Q: The target is a GIY-YIG domain-containing protein from Gammaproteobacteria.

Target sequence: MTDSKVSANWYVYLVRTPSNALYCGITTDVDRRFQQHCSGKGAKALKGKSPLSLVWSDVAGMNRSDASKIEHRLKRIPKAQKESLVTGDLSLDLLLKTQ

Starting nanobody sequence: QLQLVETGGGLVKPGGSLRLSCVVSGFRIEYFWMAWVRQAPGKELEWVSSIAAVEGLTYYEDSVKGRFTISTDNAKNTLYLQMSSLKPEDTAVYYCARAQNPRSGYAYWGQGTQVTVSS

A: Every structure and every verdict on binding here comes from computation, not from experiment.

Q: Numbering each chain sequentially, what happens with the binder substitutions Y59H in CDR2 and R98Y in CDR3?

A: The variant ranks far worse than its parent, the starting design. In the parent, binder Arg98 forms a salt bridge with target Asp31, while binder Tyr59 only grazes target Thr87. The variant has no reliable pose. Losing the charge pair is a plausible cause, but the two substitutions cannot be separated.

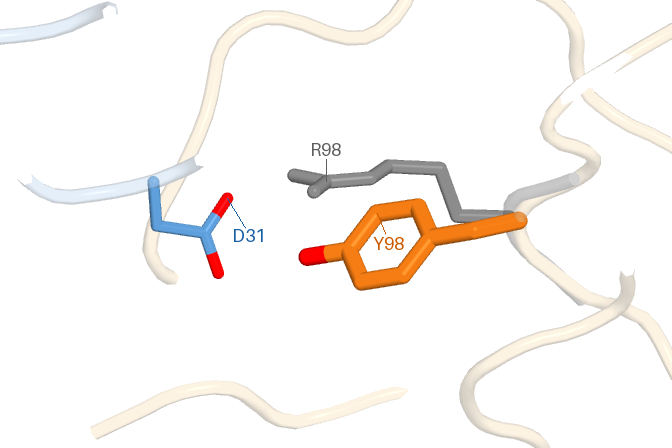
R98Y is laid onto the parent's pose near target Asp31, with the old side chain gray, the new one orange and target residues blue. Dashes in these pictures mark polar contacts in a single prediction; the text goes by what most predictions agree on, which may be fewer bonds.

Q: What about E55L in CDR2 with Q100L in CDR3?

A: That is a large predicted loss. Binder Glu55 normally rests against target Arg16 and Val55, forming a salt bridge with the arginine, and binder Gln100 shares a backbone hydrogen bond with target Ser57. Leucine could keep a backbone bond but not a salt bridge, which casts suspicion on E55L, though the variant cannot be placed with confidence.

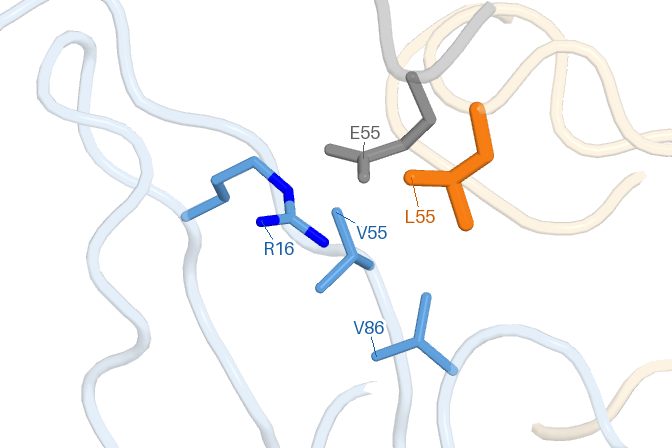
E55L is shown with target Arg16, Val55 and Val86.

Q: How do F32Y and W33V fare together in CDR1?

A: They come out far behind in the prediction. The parent's Phe32 packs against target Phe34 and Leu54, and its Trp33 lies against target Val55 and hydrogen-bonds to that residue's backbone. Tyrosine brings a hydroxyl to a hydrophobic patch, while valine lacks the indole and its hydrogen-bond donor. Either could explain why no convincing complex emerges.

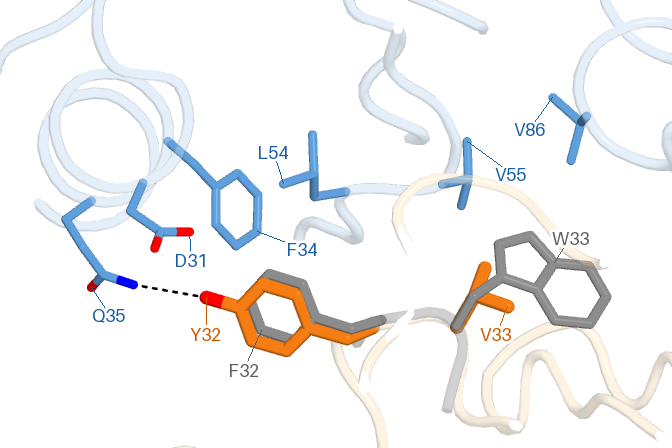
F32Y and W33V are shown with target Asp31, Phe34, Gln35, Leu54, Val55 and Val86.

Q: And E55W alone?

A: It is expected to reduce affinity sharply. Tryptophan cannot replace the binder's salt bridge to target Arg16, and it may be too bulky beside target Val55. Its own contacts are uncertain, but a change at this position alone is enough to unsettle the modelled complex.

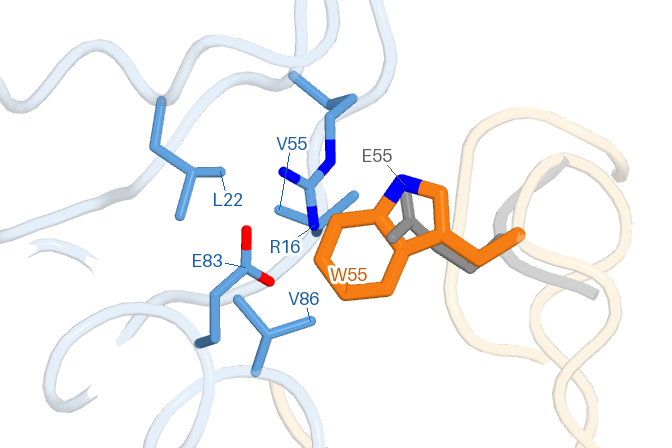
E55W is overlaid on the parent's pose with target Arg16, Leu22, Val55, Glu83 and Val86.

Q: What does F32S do?

A: It ranks far worse, and no dependable binding mode remains. Serine is small and polar, so it probably cannot cover target Phe34 and Leu54 as the binder's phenyl ring does.

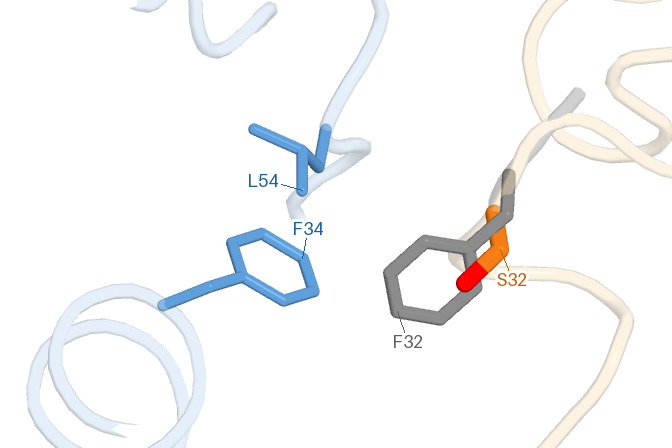
F32S is shown with target Phe34 and Leu54.

Q: How does E55Y compare with the parent?

A: It falls far behind in the prediction, without a trustworthy pose. Tyrosine can hydrogen-bond but, like tryptophan, offers target Arg16 no negative charge. The binder's glutamate seems worth having even though it sits near the like-charged target Glu83.

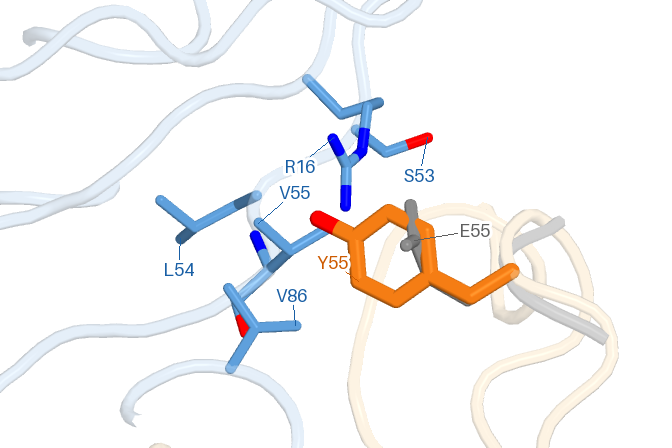
E55Y is laid onto the parent's pose with target Arg16, Ser53, Leu54, Val55 and Val86.

Q: What if E55L is paired with P102A in CDR3?

A: The predicted loss is again large. Besides giving up the salt bridge to target Arg16, the binder loses the proline ring that nestles against target Val86, Thr87 and Gly88. The new contacts are unresolved, and the alanine's share of the loss is unknown.

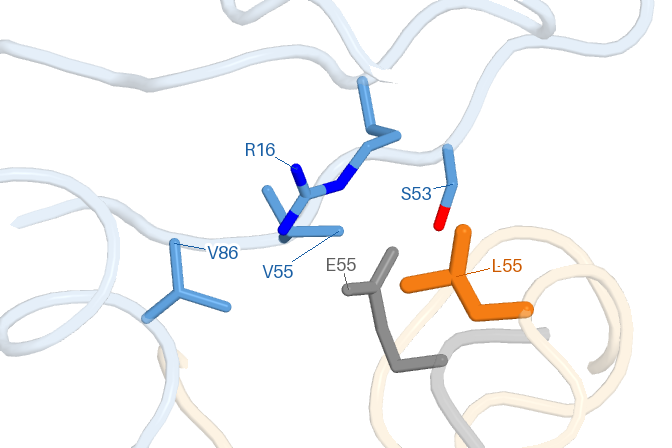
E55L is shown with target Arg16, Ser53, Val55 and Val86.

Q: And E55D with L57N, both in CDR2?

A: This variant also ranks far worse, so the starting design remains the parent. Aspartate keeps the charge but is one carbon shorter, and may reach target Arg16 poorly. Binder Leu57 only brushes target Thr87, yet its replacement could matter too. With no firm pose, the argument about reach is an inference.

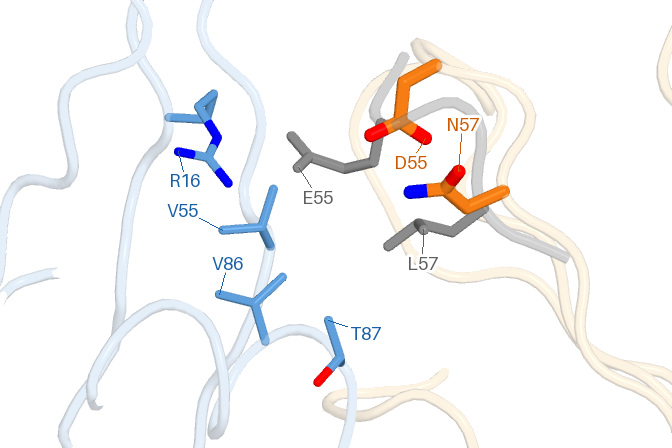
E55D and L57N are overlaid on the parent's pose with target Arg16, Val55, Val86 and Thr87.

Q: What comes of G105R in CDR3?

A: It is a predicted gain, and this variant becomes the parent. Binder Gly105 has no lasting contact with the target, whereas arginine lies against target Asp58 and forms a salt bridge with it. The long, positive side chain appears to recruit an acidic group that glycine cannot reach.

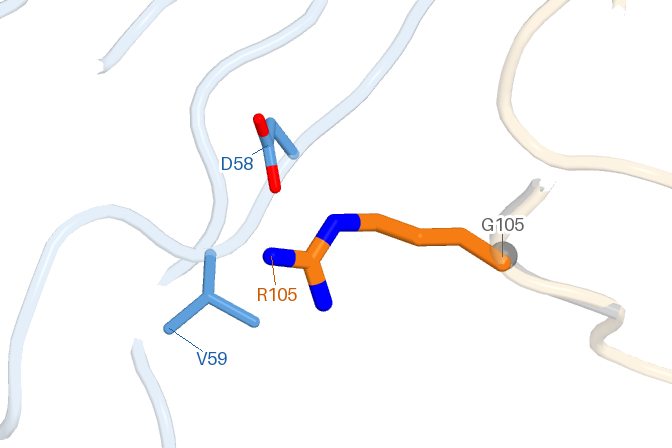
G105R is shown with target Asp58 and Val59.

Q: How about Y31F in CDR1 with V54N in CDR2?

A: The pair comes out ahead in the prediction, and both join Arg105 in the parent. Like the tyrosine, binder Phe31 packs against target Pro51 and Ser53 and makes a backbone hydrogen bond with target Leu54, but it also contacts target Leu52. Binder residue 54 just skims target Ser53 before and after. The less polar ring may settle better on this loop, though neither substitution is tested alone.

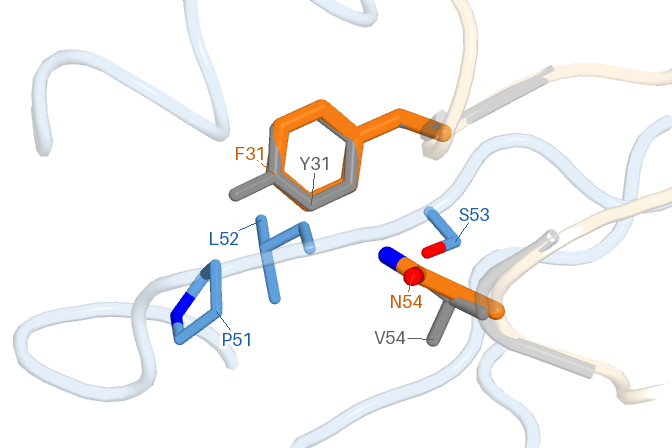
Y31F and V54N are shown with target Pro51, Leu52 and Ser53.

Q: What is the outcome for R98T and R103F in CDR3?

A: They are expected to reduce affinity greatly, and the binder's placement becomes uncertain. Threonine cannot keep the salt bridge from binder Arg98 to target Asp31, while binder Arg103 has only a glancing contact with target Gly88 to lose. Both variants lacking Arg98 fare badly, suggesting that its charge matters, although each carries a second substitution.

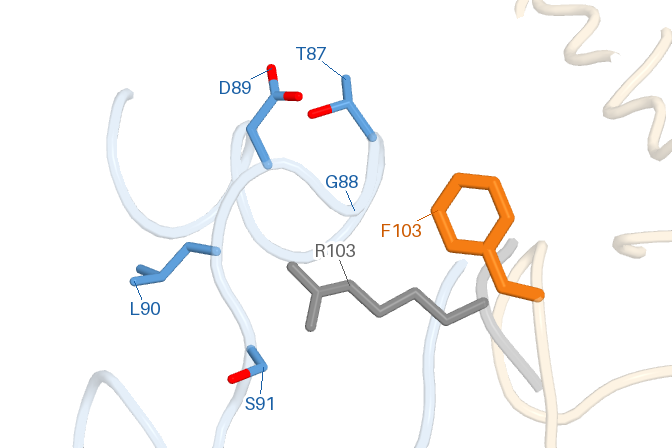
R103F is laid onto the parent's pose with target Thr87, Gly88, Asp89, Leu90 and Ser91.

Q: And F32Y in CDR1 with L57T in CDR2?

A: The result is a large predicted loss, with no well-defined complex. In this parent, binder Leu57 packs against target Thr87, and binder Phe32 still covers target Phe34 and Leu54. A second poor result with F32Y hints that this patch dislikes a hydroxyl, but losing the leucine may contribute.

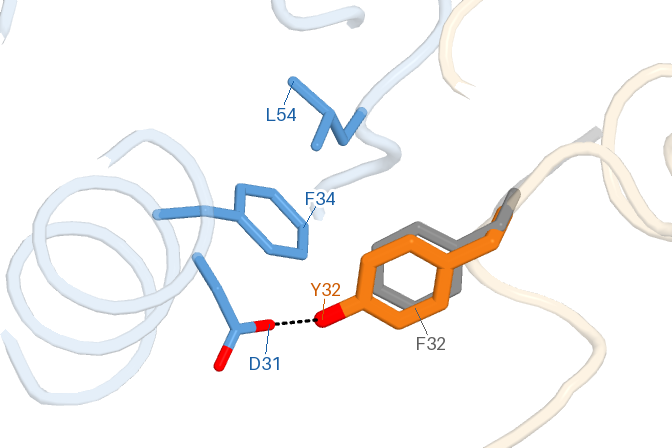
F32Y is shown with target Asp31, Phe34 and Leu54.

Q: Where does S104T in CDR3 rank?

A: About level with the parent, and it is not kept. Neither serine nor threonine holds a contact with the target, so the added methyl group presumably has nothing to engage.

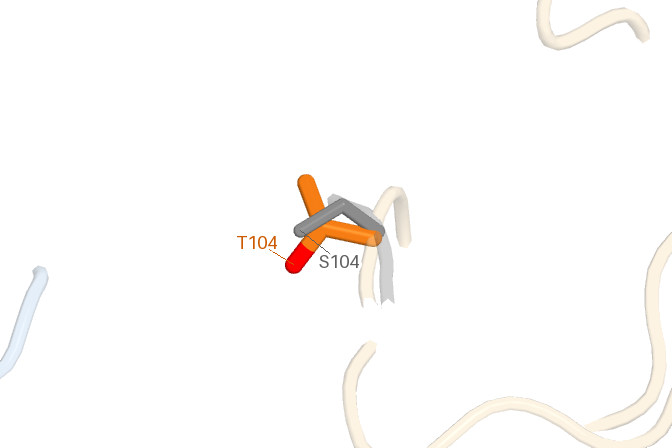
S104T is shown, with no target residue close enough to draw.

Q: What about E30Q in CDR1?

A: The prediction is essentially unchanged, and the parent keeps Glu30. Both side chains merely graze target Ser53, so the charge here seems to matter little.

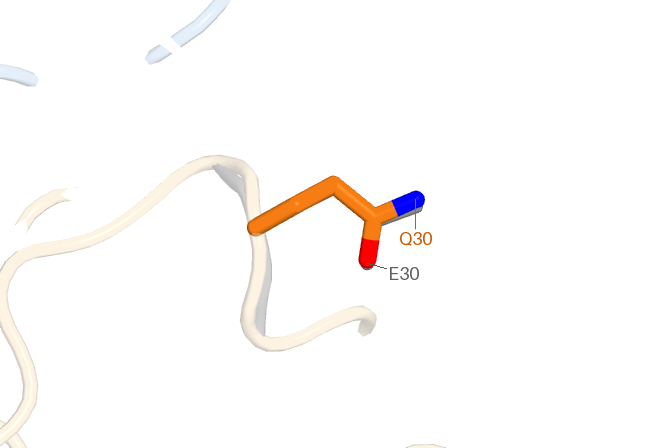
E30Q is shown, with no target residue near enough to include.

Q: How do P102I and R103Q in CDR3 fare?

A: They rank worse and are dropped. The parent's Pro102 sits against target Thr87 and Gly88, whereas isoleucine only brushes those two and Val86. Binder Gln103 loses the arginine's faint contact with target Gly88, and binder Arg105 stops packing against target Asp58. Proline restricts the backbone, so its removal may loosen the loop, though R103Q could share the blame.

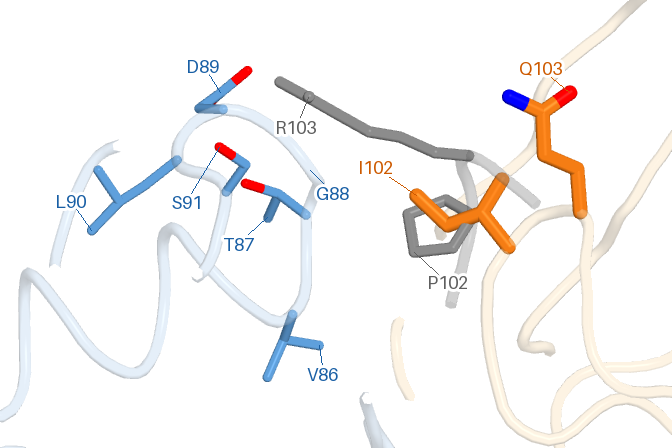
P102I and R103Q are shown with target Val86, Thr87, Gly88, Asp89, Leu90 and Ser91.

Q: And Y59I in CDR2 with N101Q in CDR3?

A: Together they are expected to enhance affinity, and both are kept. Binder Asn101 hardly reaches target Trp56 and Ser57. Glutamine, one carbon longer, packs against target Trp56 and hydrogen-bonds to target Asp58 and the Ser57 backbone. Meanwhile, binder Ile59 gives up the packing and the hydrogen bond to the backbone of target Thr87 that Tyr59 makes in this parent. The glutamine's contacts plausibly outweigh that loss, but no variant isolates them.

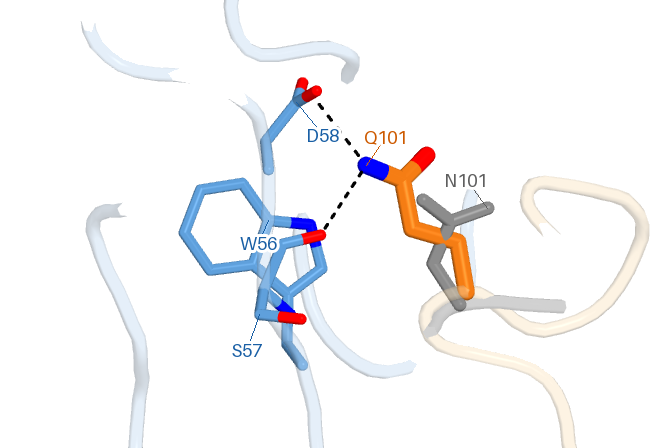
N101Q is shown with target Trp56, Ser57 and Asp58.

Q: Which design is best overall?

A: The one carrying Y31F, V54N, Y59I, N101Q and G105R. It ranks far better than the start, and its interface is predicted with confidence.

Final sequence: QLQLVETGGGLVKPGGSLRLSCVVSGFRIEFFWMAWVRQAPGKELEWVSSIAANEGLTIYEDSVKGRFTISTDNAKNTLYLQMSSLKPEDTAVYYCARAQQPRSRYAYWGQGTQVTVSS

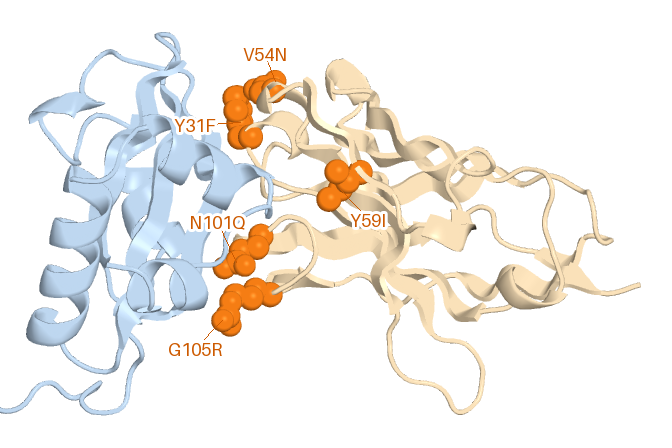
The final complex is shown with the target pale blue, the binder pale orange and the side chains that differ from the start as orange spheres.

Q: What does this target want from a binder?

A: The predictions favor matched charges on long side chains: binder Glu55 for target Arg16, binder Arg98 for target Asp31, and binder Arg105 for target Asp58. Single substitutions support Glu55 and Arg105, while the case for Arg98 rests on paired ones.

In CDR1 they favor aromatic rings, with Phe31 on the target's Pro51 and Ser53, Phe32 on its Phe34 and Leu54, and Trp33 hydrogen-bonding to its backbone at Val55 and Val86. In CDR3 they favor Gln101 reaching the target strand from Trp56 to Asp58, and Pro102 against target Val86 to Gly88. The backbone bond from binder Gln100 to target Ser57 and the hydrogen bond from binder Tyr108 to target Asp31 appear in both the starting and final models, though neither is tested alone.

The predictions argue against aromatic residues at binder position 55 and serine at 32. Less directly, they discourage leucine or aspartate at 55, tyrosine at 32, and replacing Trp33, Arg98 or Pro102. Conservative changes at the binder's peripheral positions 30 and 104 make little predicted difference.